# Nanobody recognition of a MoaD/ThiS family protein

The target is a MoaD/ThiS family protein from the TACK group of archaea, with the sequence: MSRWGSMKIKVFNPLSEKLGFKEKEVHLVAPIKVKDIEVLSEVRLEDYLISKNKREIITSEAEVSEQDEIWILPIVDGG

The starting nanobody is: DVQLQASGGGSVQAGGSLRLSCVASQNIEDMDYMGWYRQVPGSQRERVALILGEVTHYAGSVEGRFTISRDNAKNSIYLQMNNLKPEDSAVYYCRAHLGESYWGQGTQVTVSS

Here is the predicted structure of the unmutated complex.
């Protein structure tokens, strides 16, 4: 029996310090919007650039699924 | 530590072109991301262009005029700046992120009308 799928989230400073992780796996059974991901629920996603699979920039309204990797990057210079 | 050396700045009339280069001391394929930033005195440094994997992203004010590119064999990224405007005048910095951010020394771009 294979495990349910998971997606990866990578965040960078200063957000990673606020959230307490640099990388997190999130287990999904169905596609979900980025804004609905629980570990990101306190993040103002409009303040960030969101990369999907290092191939496209998406909005917080875009759906992601198991096997996707998203990176949450700062829009302004802050480290 | 990652060491970055930016070059290619200069003075040009509006409508002209410049190409900035940034050479890294480590394999740029290992970076989380790289980019170009600019700063005018009294303002915070702003992102101009970002490259990460197959993705490039640009500030709206330069989209369509600037192109970021990468040459892994030379451990370099570039910024081709076309149709330059006086508001593009700034010190330009390259950045590499590998666990933390590393910055090159700035290169001045001055665009006269």
């Amino acid at each position: 029996m294979s495990r349910w799928g998971s997606m990866k989230i990578k965040v960078f400073n200063p957000l990673s310090e606020k959230l307490g992780f640099k990388e997190k796996e999130v287990h999904l059974v169905a596609p979900i919007k980025v804004k609905d991901i629980e570990v990101l629920s306190e993040v103002r996603l409009e303040d960030y650039l969101i990369s999907k699979n290092k191939r496209e920039i998406i909005t917080s309204e875009a759906e992601v699924s198991e096997q996707d990797e998203i990176w949450i990057l700062p829009i302004v210079d802050g480290g | 530590d990652v060491q970055l050396q930016a070059s290619g700045g200069g003075s040009v009339q509006a409508g002209g072109s410049l190409r900035l280069s940034c050479v890294a001391s480590q394999n740029i394929e290992d970076m989380d991301y790289m980019g170009w930033y600019r700063q005018v005195p009294g303002s915070q440094r702003e992102r101009v262009a970002l490259i990460l994997g197959e993705v490039t992203h640009y500030a709206g004010s330069v989209e369509g005029r600037f192109t970021i590119s990468r040459d892994n064999a030379k451990n370099s990224i570039y910024l081709q700046m076309n149709n330059l405007k006086p508001e593009d005048s700034a010190v330009y910095y390259c950045r590499a992120h590998l666990g933390e951010s590393y910055w090159g020394q700035g290169t001045q771009v001055t665009v006269s009308s």

Numbering runs sequentially along each chain, without an antibody scheme. All structures are predicted, and every binding outcome is computed from their interfaces rather than measured.

The site combines a hydrophobic patch (Phe12, Leu49, Ile57, Trp71, Leu73), basic side chains (Lys10, Lys54, Arg55) and the C-terminal tail from Pro74 to Gly79. The nanobody's CDR1 lies over the target's Phe12, CDR2 runs alongside Lys54 to Ile57, and CDR3 and the framework meet the tail. Each mutant is made from, and compared with, the best design so far, called the reference.

## S101Q

The binder's Ser101, in CDR3, only grazes the target's Gly79. With glutamine here, predicted binding is essentially unchanged, and the starting design remains the reference. Gln101 finds no lasting partner, suggesting a peripheral position, although the binder's Arg95 now touches the target's Asp77.

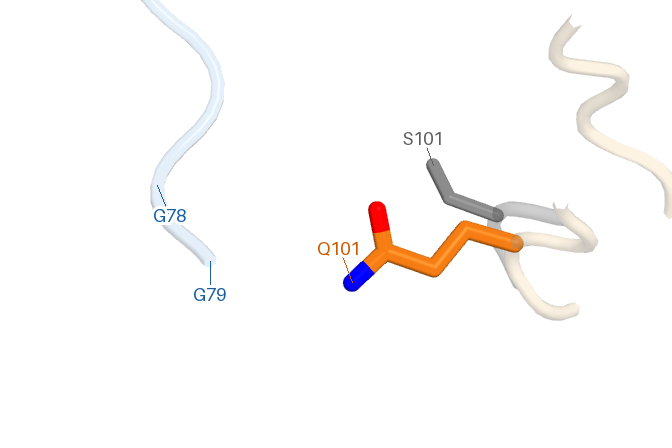
S101Q near the target's Gly78 and Gly79, with the old side chain gray, the new one orange and target residues blue. Here and below, any dashes link polar atoms that lie close in one sampled model; only those that persist from model to model count as bonds in the text.

## G53A

Gly53 of CDR2 brushes the target's Lys54. Adding a methyl group reduces predicted binding. Ala53 does pack against Lys54, so the contacts do not explain the loss; the loop may need glycine's conformational freedom.

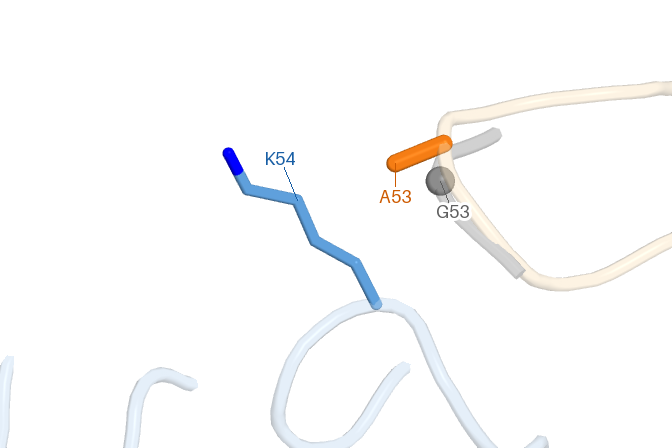
G53A beside the target's Lys54.

## D32I/V55Q

Asp32 of CDR1 forms a salt bridge with the target's Lys10 and lies against Phe12 and Trp71, while Val55 of CDR2 rests along the target's Lys54 to Ile57. Predicted binding is greatly reduced when both are replaced, and the complex cannot be modelled reliably. Isoleucine cannot pair with lysine, and glutamine is longer and more polar than valine; either could be responsible.

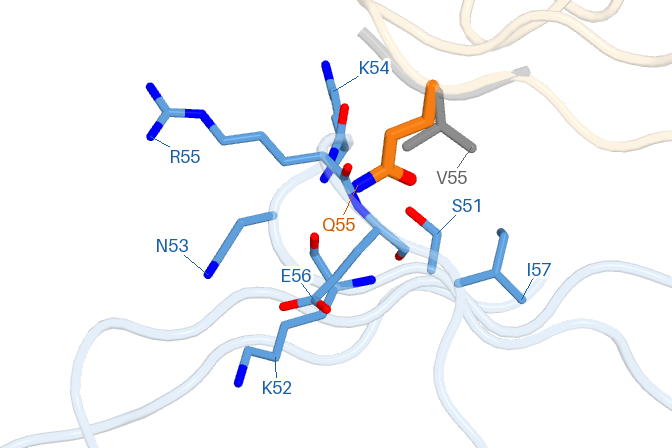
V55Q, laid onto the reference pose, with the target's Ser51 to Ile57.

## Y33F/L52V

Tyr33 of CDR1 covers the target's Phe12 and Leu73, and Leu52 of CDR2 touches its Lys54, Trp71 and Leu73. Removing the hydroxyl from one and shortening the other reduces predicted binding. No dependable pose emerges. Valine may leave the hydrophobic patch underfilled, but this mutant cannot separate the two effects.

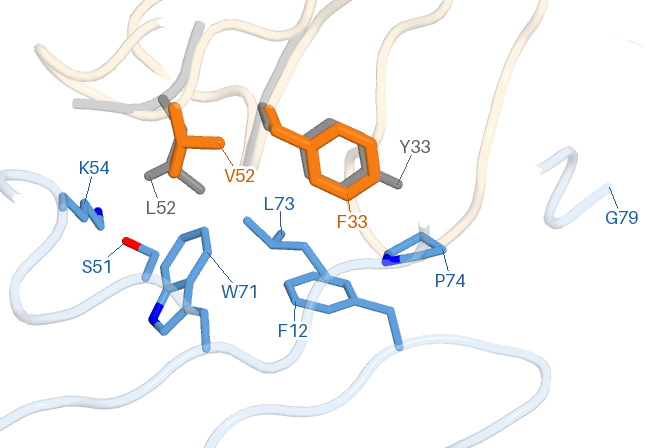
Y33F/L52V among target residues including Phe12, Lys54, Trp71 and Leu73.

## D32G/R95L

The binder's Asp32 pairs with the target's Lys10, and Arg95 of CDR3 hydrogen-bonds to the backbone of the target's Gly79. For the double mutant, predicted binding is reduced and the placement on the target is uncertain. Neither new side chain can make those polar interactions, and both losses may contribute.

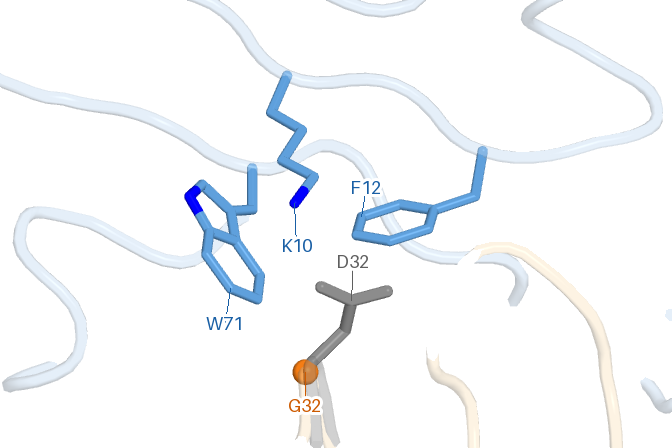
D32G, superposed on the reference pose, with the target's Lys10, Phe12 and Trp71.

## L52F

The binder's Leu52 sits against the target's Lys54, Trp71 and Leu73. Phenylalanine improves predicted binding, and this mutant becomes the reference. The ring keeps all three partners and also reaches the target's Ser51, while the binder's Arg95 gains contact with Asp77 in the tail. A broad, flat side chain probably covers this surface more completely than leucine does.

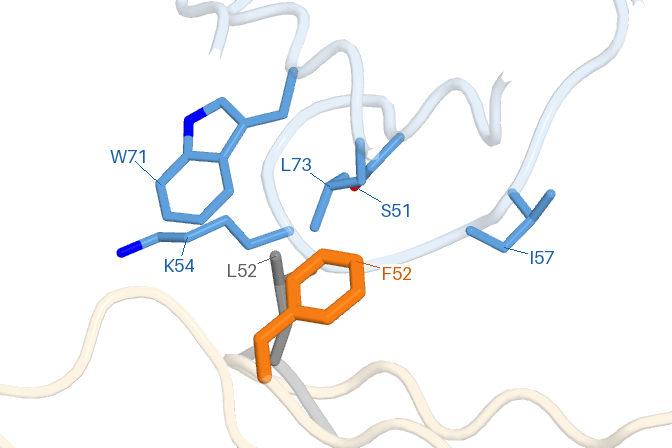
L52F with the target's Ser51, Lys54, Ile57, Trp71 and Leu73.

## D32G

In the new reference, the binder's Asp32 bridges to the target's Lys10 and touches Phe12. Glycine, introduced alone this time, reduces predicted binding. It makes only glancing contact with Lys10, Phe12 and Trp71. Other interactions appear: the binder's Asp30 pairs with the target's Lys54, Met31 hydrogen-bonds through its backbone to Lys10, and His97 bonds to the backbone of Asn13. These apparently cannot replace an acidic side chain that both packs and pairs with Lys10.

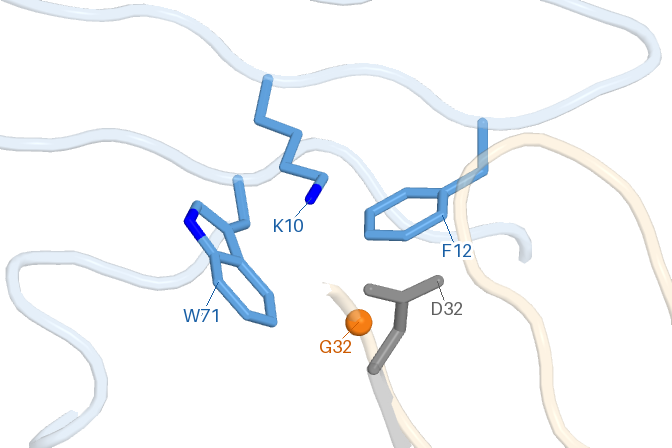
D32G facing the target's Lys10, Phe12 and Trp71.

## Y33R/H57S

The binder's Tyr33 lies on the target's Phe12 and Leu73, and His57 of CDR2 leans on the target's Leu49. Replacing both rings greatly reduces predicted binding and leaves no trustworthy pose. Arginine would bring a charge onto a nonpolar surface, and serine may be too short to reach Leu49, though neither is tested alone.

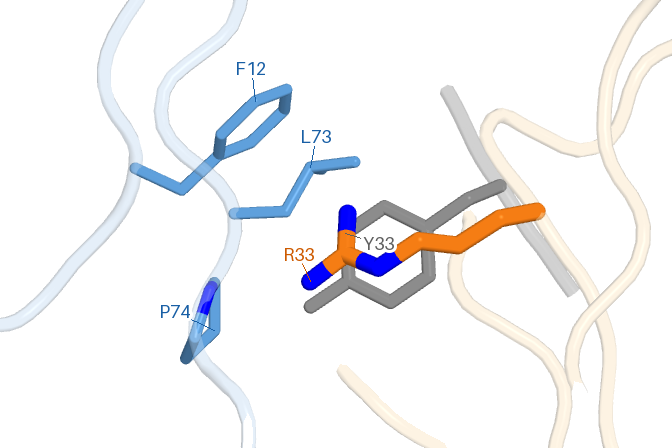
Y33R with the target's Phe12, Leu73 and Pro74.

## F52L/H57Y

This mutant returns the binder's Phe52, which spans the target's Ser51, Lys54, Trp71 and Leu73, to leucine, and enlarges His57, the neighbor of the target's Leu49. Predicted binding is reduced. Leu52 loses Ser51, while Tyr57 touches only Leu49, as histidine did. Undoing L52F could account for the result, leaving tyrosine's own effect unclear.

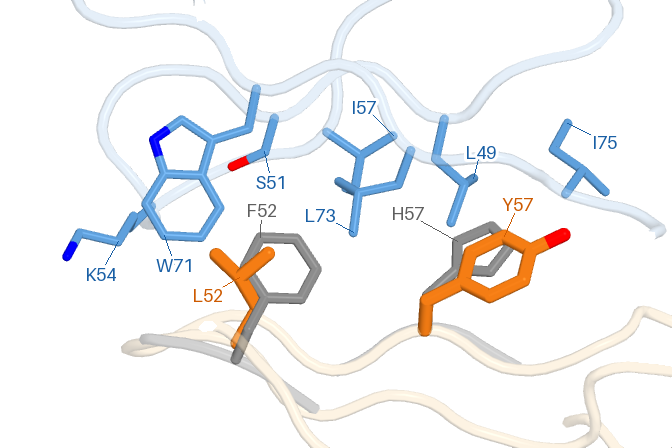
F52L/H57Y with target residues including Leu49, Ser51, Trp71 and Leu73.

## L50K

Leu50 of CDR2 makes marginal contact with the target's Leu49. With lysine in its place, predicted binding is reduced. Lys50 hydrogen-bonds to the backbone of the target's Pro74 and forms a salt bridge with Asp77, but the binder's Arg47 no longer packs on the target's Ile75. The lost packing and the cost of stripping water from a charge may outweigh the new bonds.

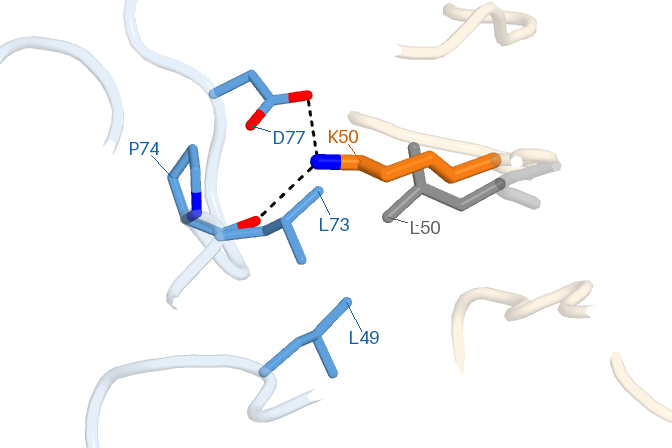
L50K with the target's Leu49, Leu73, Pro74 and Asp77.

## H97E/E100Q

In CDR3, His97 touches the target's Phe12, whereas Glu100 has no consistent partner. Predicted binding is improved by the pair of substitutions, and both are carried forward. Glu97 still lies against Phe12 and Gln100 remains free. The binder's Arg47 loses a hydrogen bond to the target's Ile75, and Arg95 loses contact with Asp77, so the contacts do not explain the gain. Moving the negative charge may suit a site rich in lysines, but neither substitution can be credited alone.

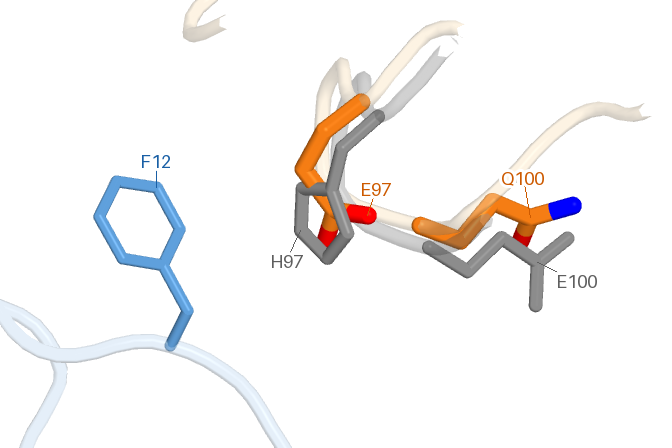
H97E/E100Q near the target's Phe12.

## F52I/E97K

The binder's Phe52 covers the target's Ser51, Lys54, Trp71 and Leu73, and Glu97 rests on the target's Phe12. Exchanging the ring for isoleucine while reversing the charge greatly reduces predicted binding. Ile52 retains only Trp71 and Leu73, Lys97 still touches Phe12, and the binder's Arg47 regains its bond to Ile75. Poorer coverage at position 52 fits the earlier mutants, and the positive charge may add to the penalty.

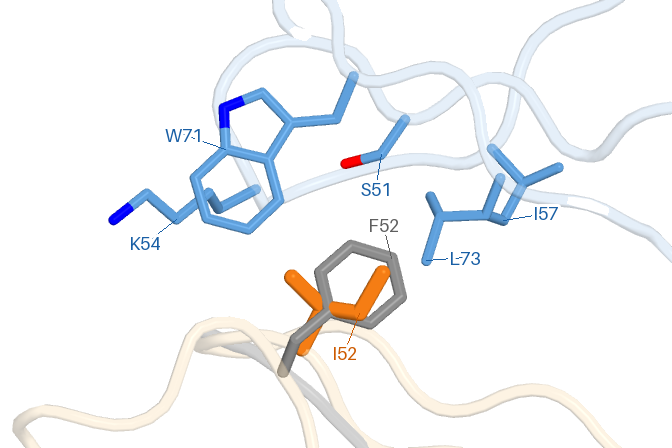
F52I with the target's Ser51, Lys54, Ile57, Trp71 and Leu73.

## E54R

Glu54 of CDR2 makes a backbone-to-backbone hydrogen bond with the target's Lys54 and packs against its Arg55. Predicted binding is reduced on changing it to arginine. Both contacts survive, but the new positive charge sits close to that of Arg55, making repulsion the likely cause.

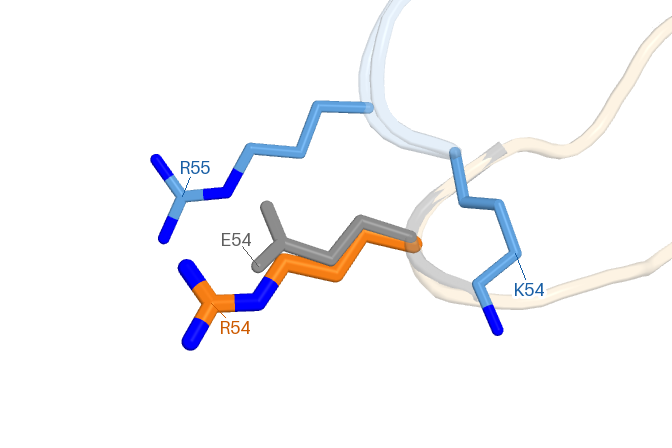
E54R beside the target's Lys54 and Arg55.

## H57N

The binder's His57 packs on the target's Leu49. Asparagine improves predicted binding, giving a new reference. Asn57 keeps the same partner, and the additions come elsewhere: the binder's Tyr33 reaches the target's Pro74, framework Tyr37 hydrogen-bonds to that proline's backbone, and framework Gln44 meets Gly78. A compact side chain that still reaches Leu49 may let the nanobody settle closer to the tail.

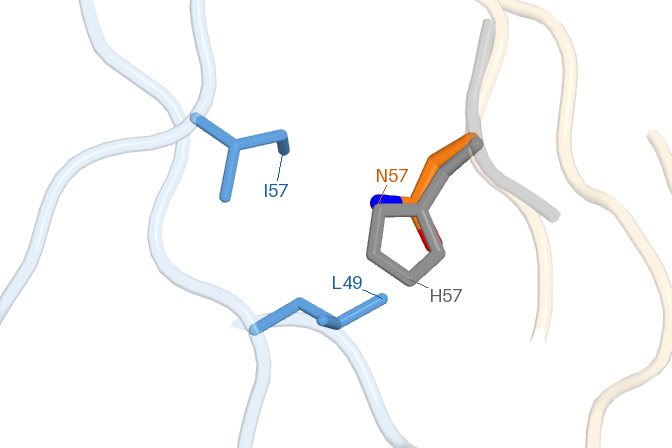
H57N with the target's Leu49 and Ile57.

## V55Y

The binder's Val55 nestles against the target's Lys54, Arg55, Glu56 and Ile57. With tyrosine here, predicted binding is greatly reduced. Tyr55 keeps the last three partners but loses Lys54. The binder's Glu54 also gives up its backbone bond to Lys54 and its packing on Arg55, and Asn57 leaves Leu49. The bulky ring probably pushes CDR2 away from the target.

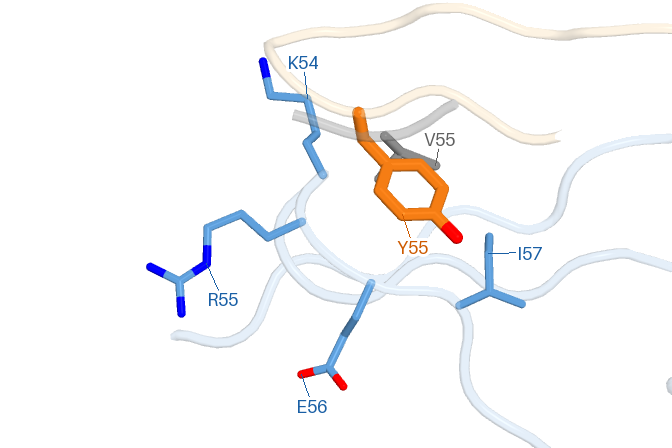
V55Y along the target's Lys54, Arg55, Glu56 and Ile57.

## D32E/Y33F

The binder's Asp32 pairs with the target's Lys10 and touches Phe12 and Trp71, while Tyr33 covers Phe12, Leu73 and Pro74. These conservative substitutions together improve predicted binding, and both are kept. Each position retains its partners, although the binder's Leu50 loses contact with the target's Leu73, and Val55 with Lys54. The contacts offer no clear explanation. Glutamate may reach Lys10 more comfortably, or phenylalanine may better suit its nonpolar surroundings. Its presence here also suggests that valine was the liability in Y33F/L52V.

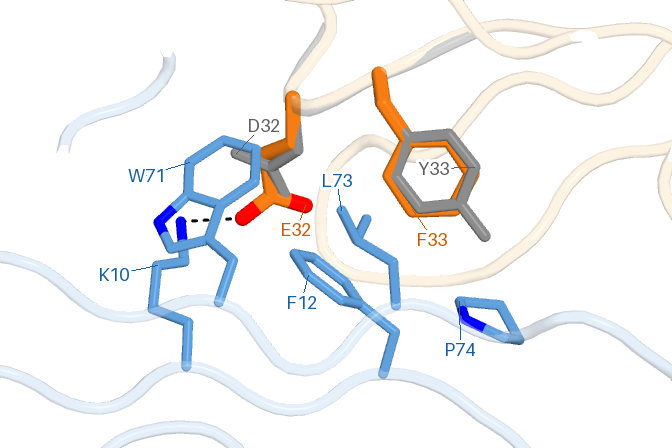
D32E/Y33F with the target's Lys10, Phe12, Trp71, Leu73 and Pro74.

## The resulting design

The best design overall carries D32E/Y33F/L52F/H57N/H97E/E100Q: DVQLQASGGGSVQAGGSLRLSCVASQNIEDMEFMGWYRQVPGSQRERVALIFGEVTNYAGSVEGRFTISRDNAKNSIYLQMNNLKPEDSAVYYCRAELGQSYWGQGTQVTVSS

Its predicted binding is greatly improved over the start, and its interface is modelled with confidence.

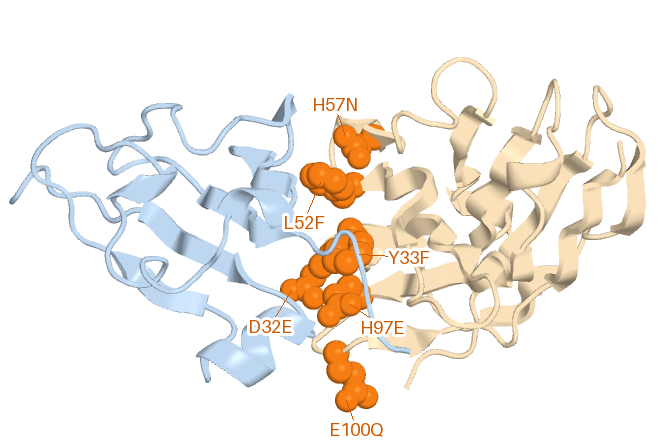
The final complex, with the target pale blue, the binder pale orange and side chains that differ from the start as orange spheres.

## What the target wants from a binder

The predictions favor aromatic rings at binder positions 33 and 52, covering the target's Phe12, Trp71 and Leu73, with an acid at 32 to pair with Lys10. Along CDR2 they favor glycine at 53, glutamate at 54 beside the target's Arg55, compact valine at 55, and asparagine at 57 against Leu49. In CDR3, Glu97 and Gln100 are favored as a pair.

The target's tail is held largely through backbone hydrogen bonds from the binder's Tyr37, Arg45 and Arg47, and by a salt bridge from Arg95 to Asp77, although none of these residues is varied alone.

The predictions disfavor removing the acid at 32, smaller aliphatic side chains at 52, bulk at 55, and positive charge at 50 or 54. Lysine at 97 and arginine at 33 are also suspect, though each appears only in a double mutant.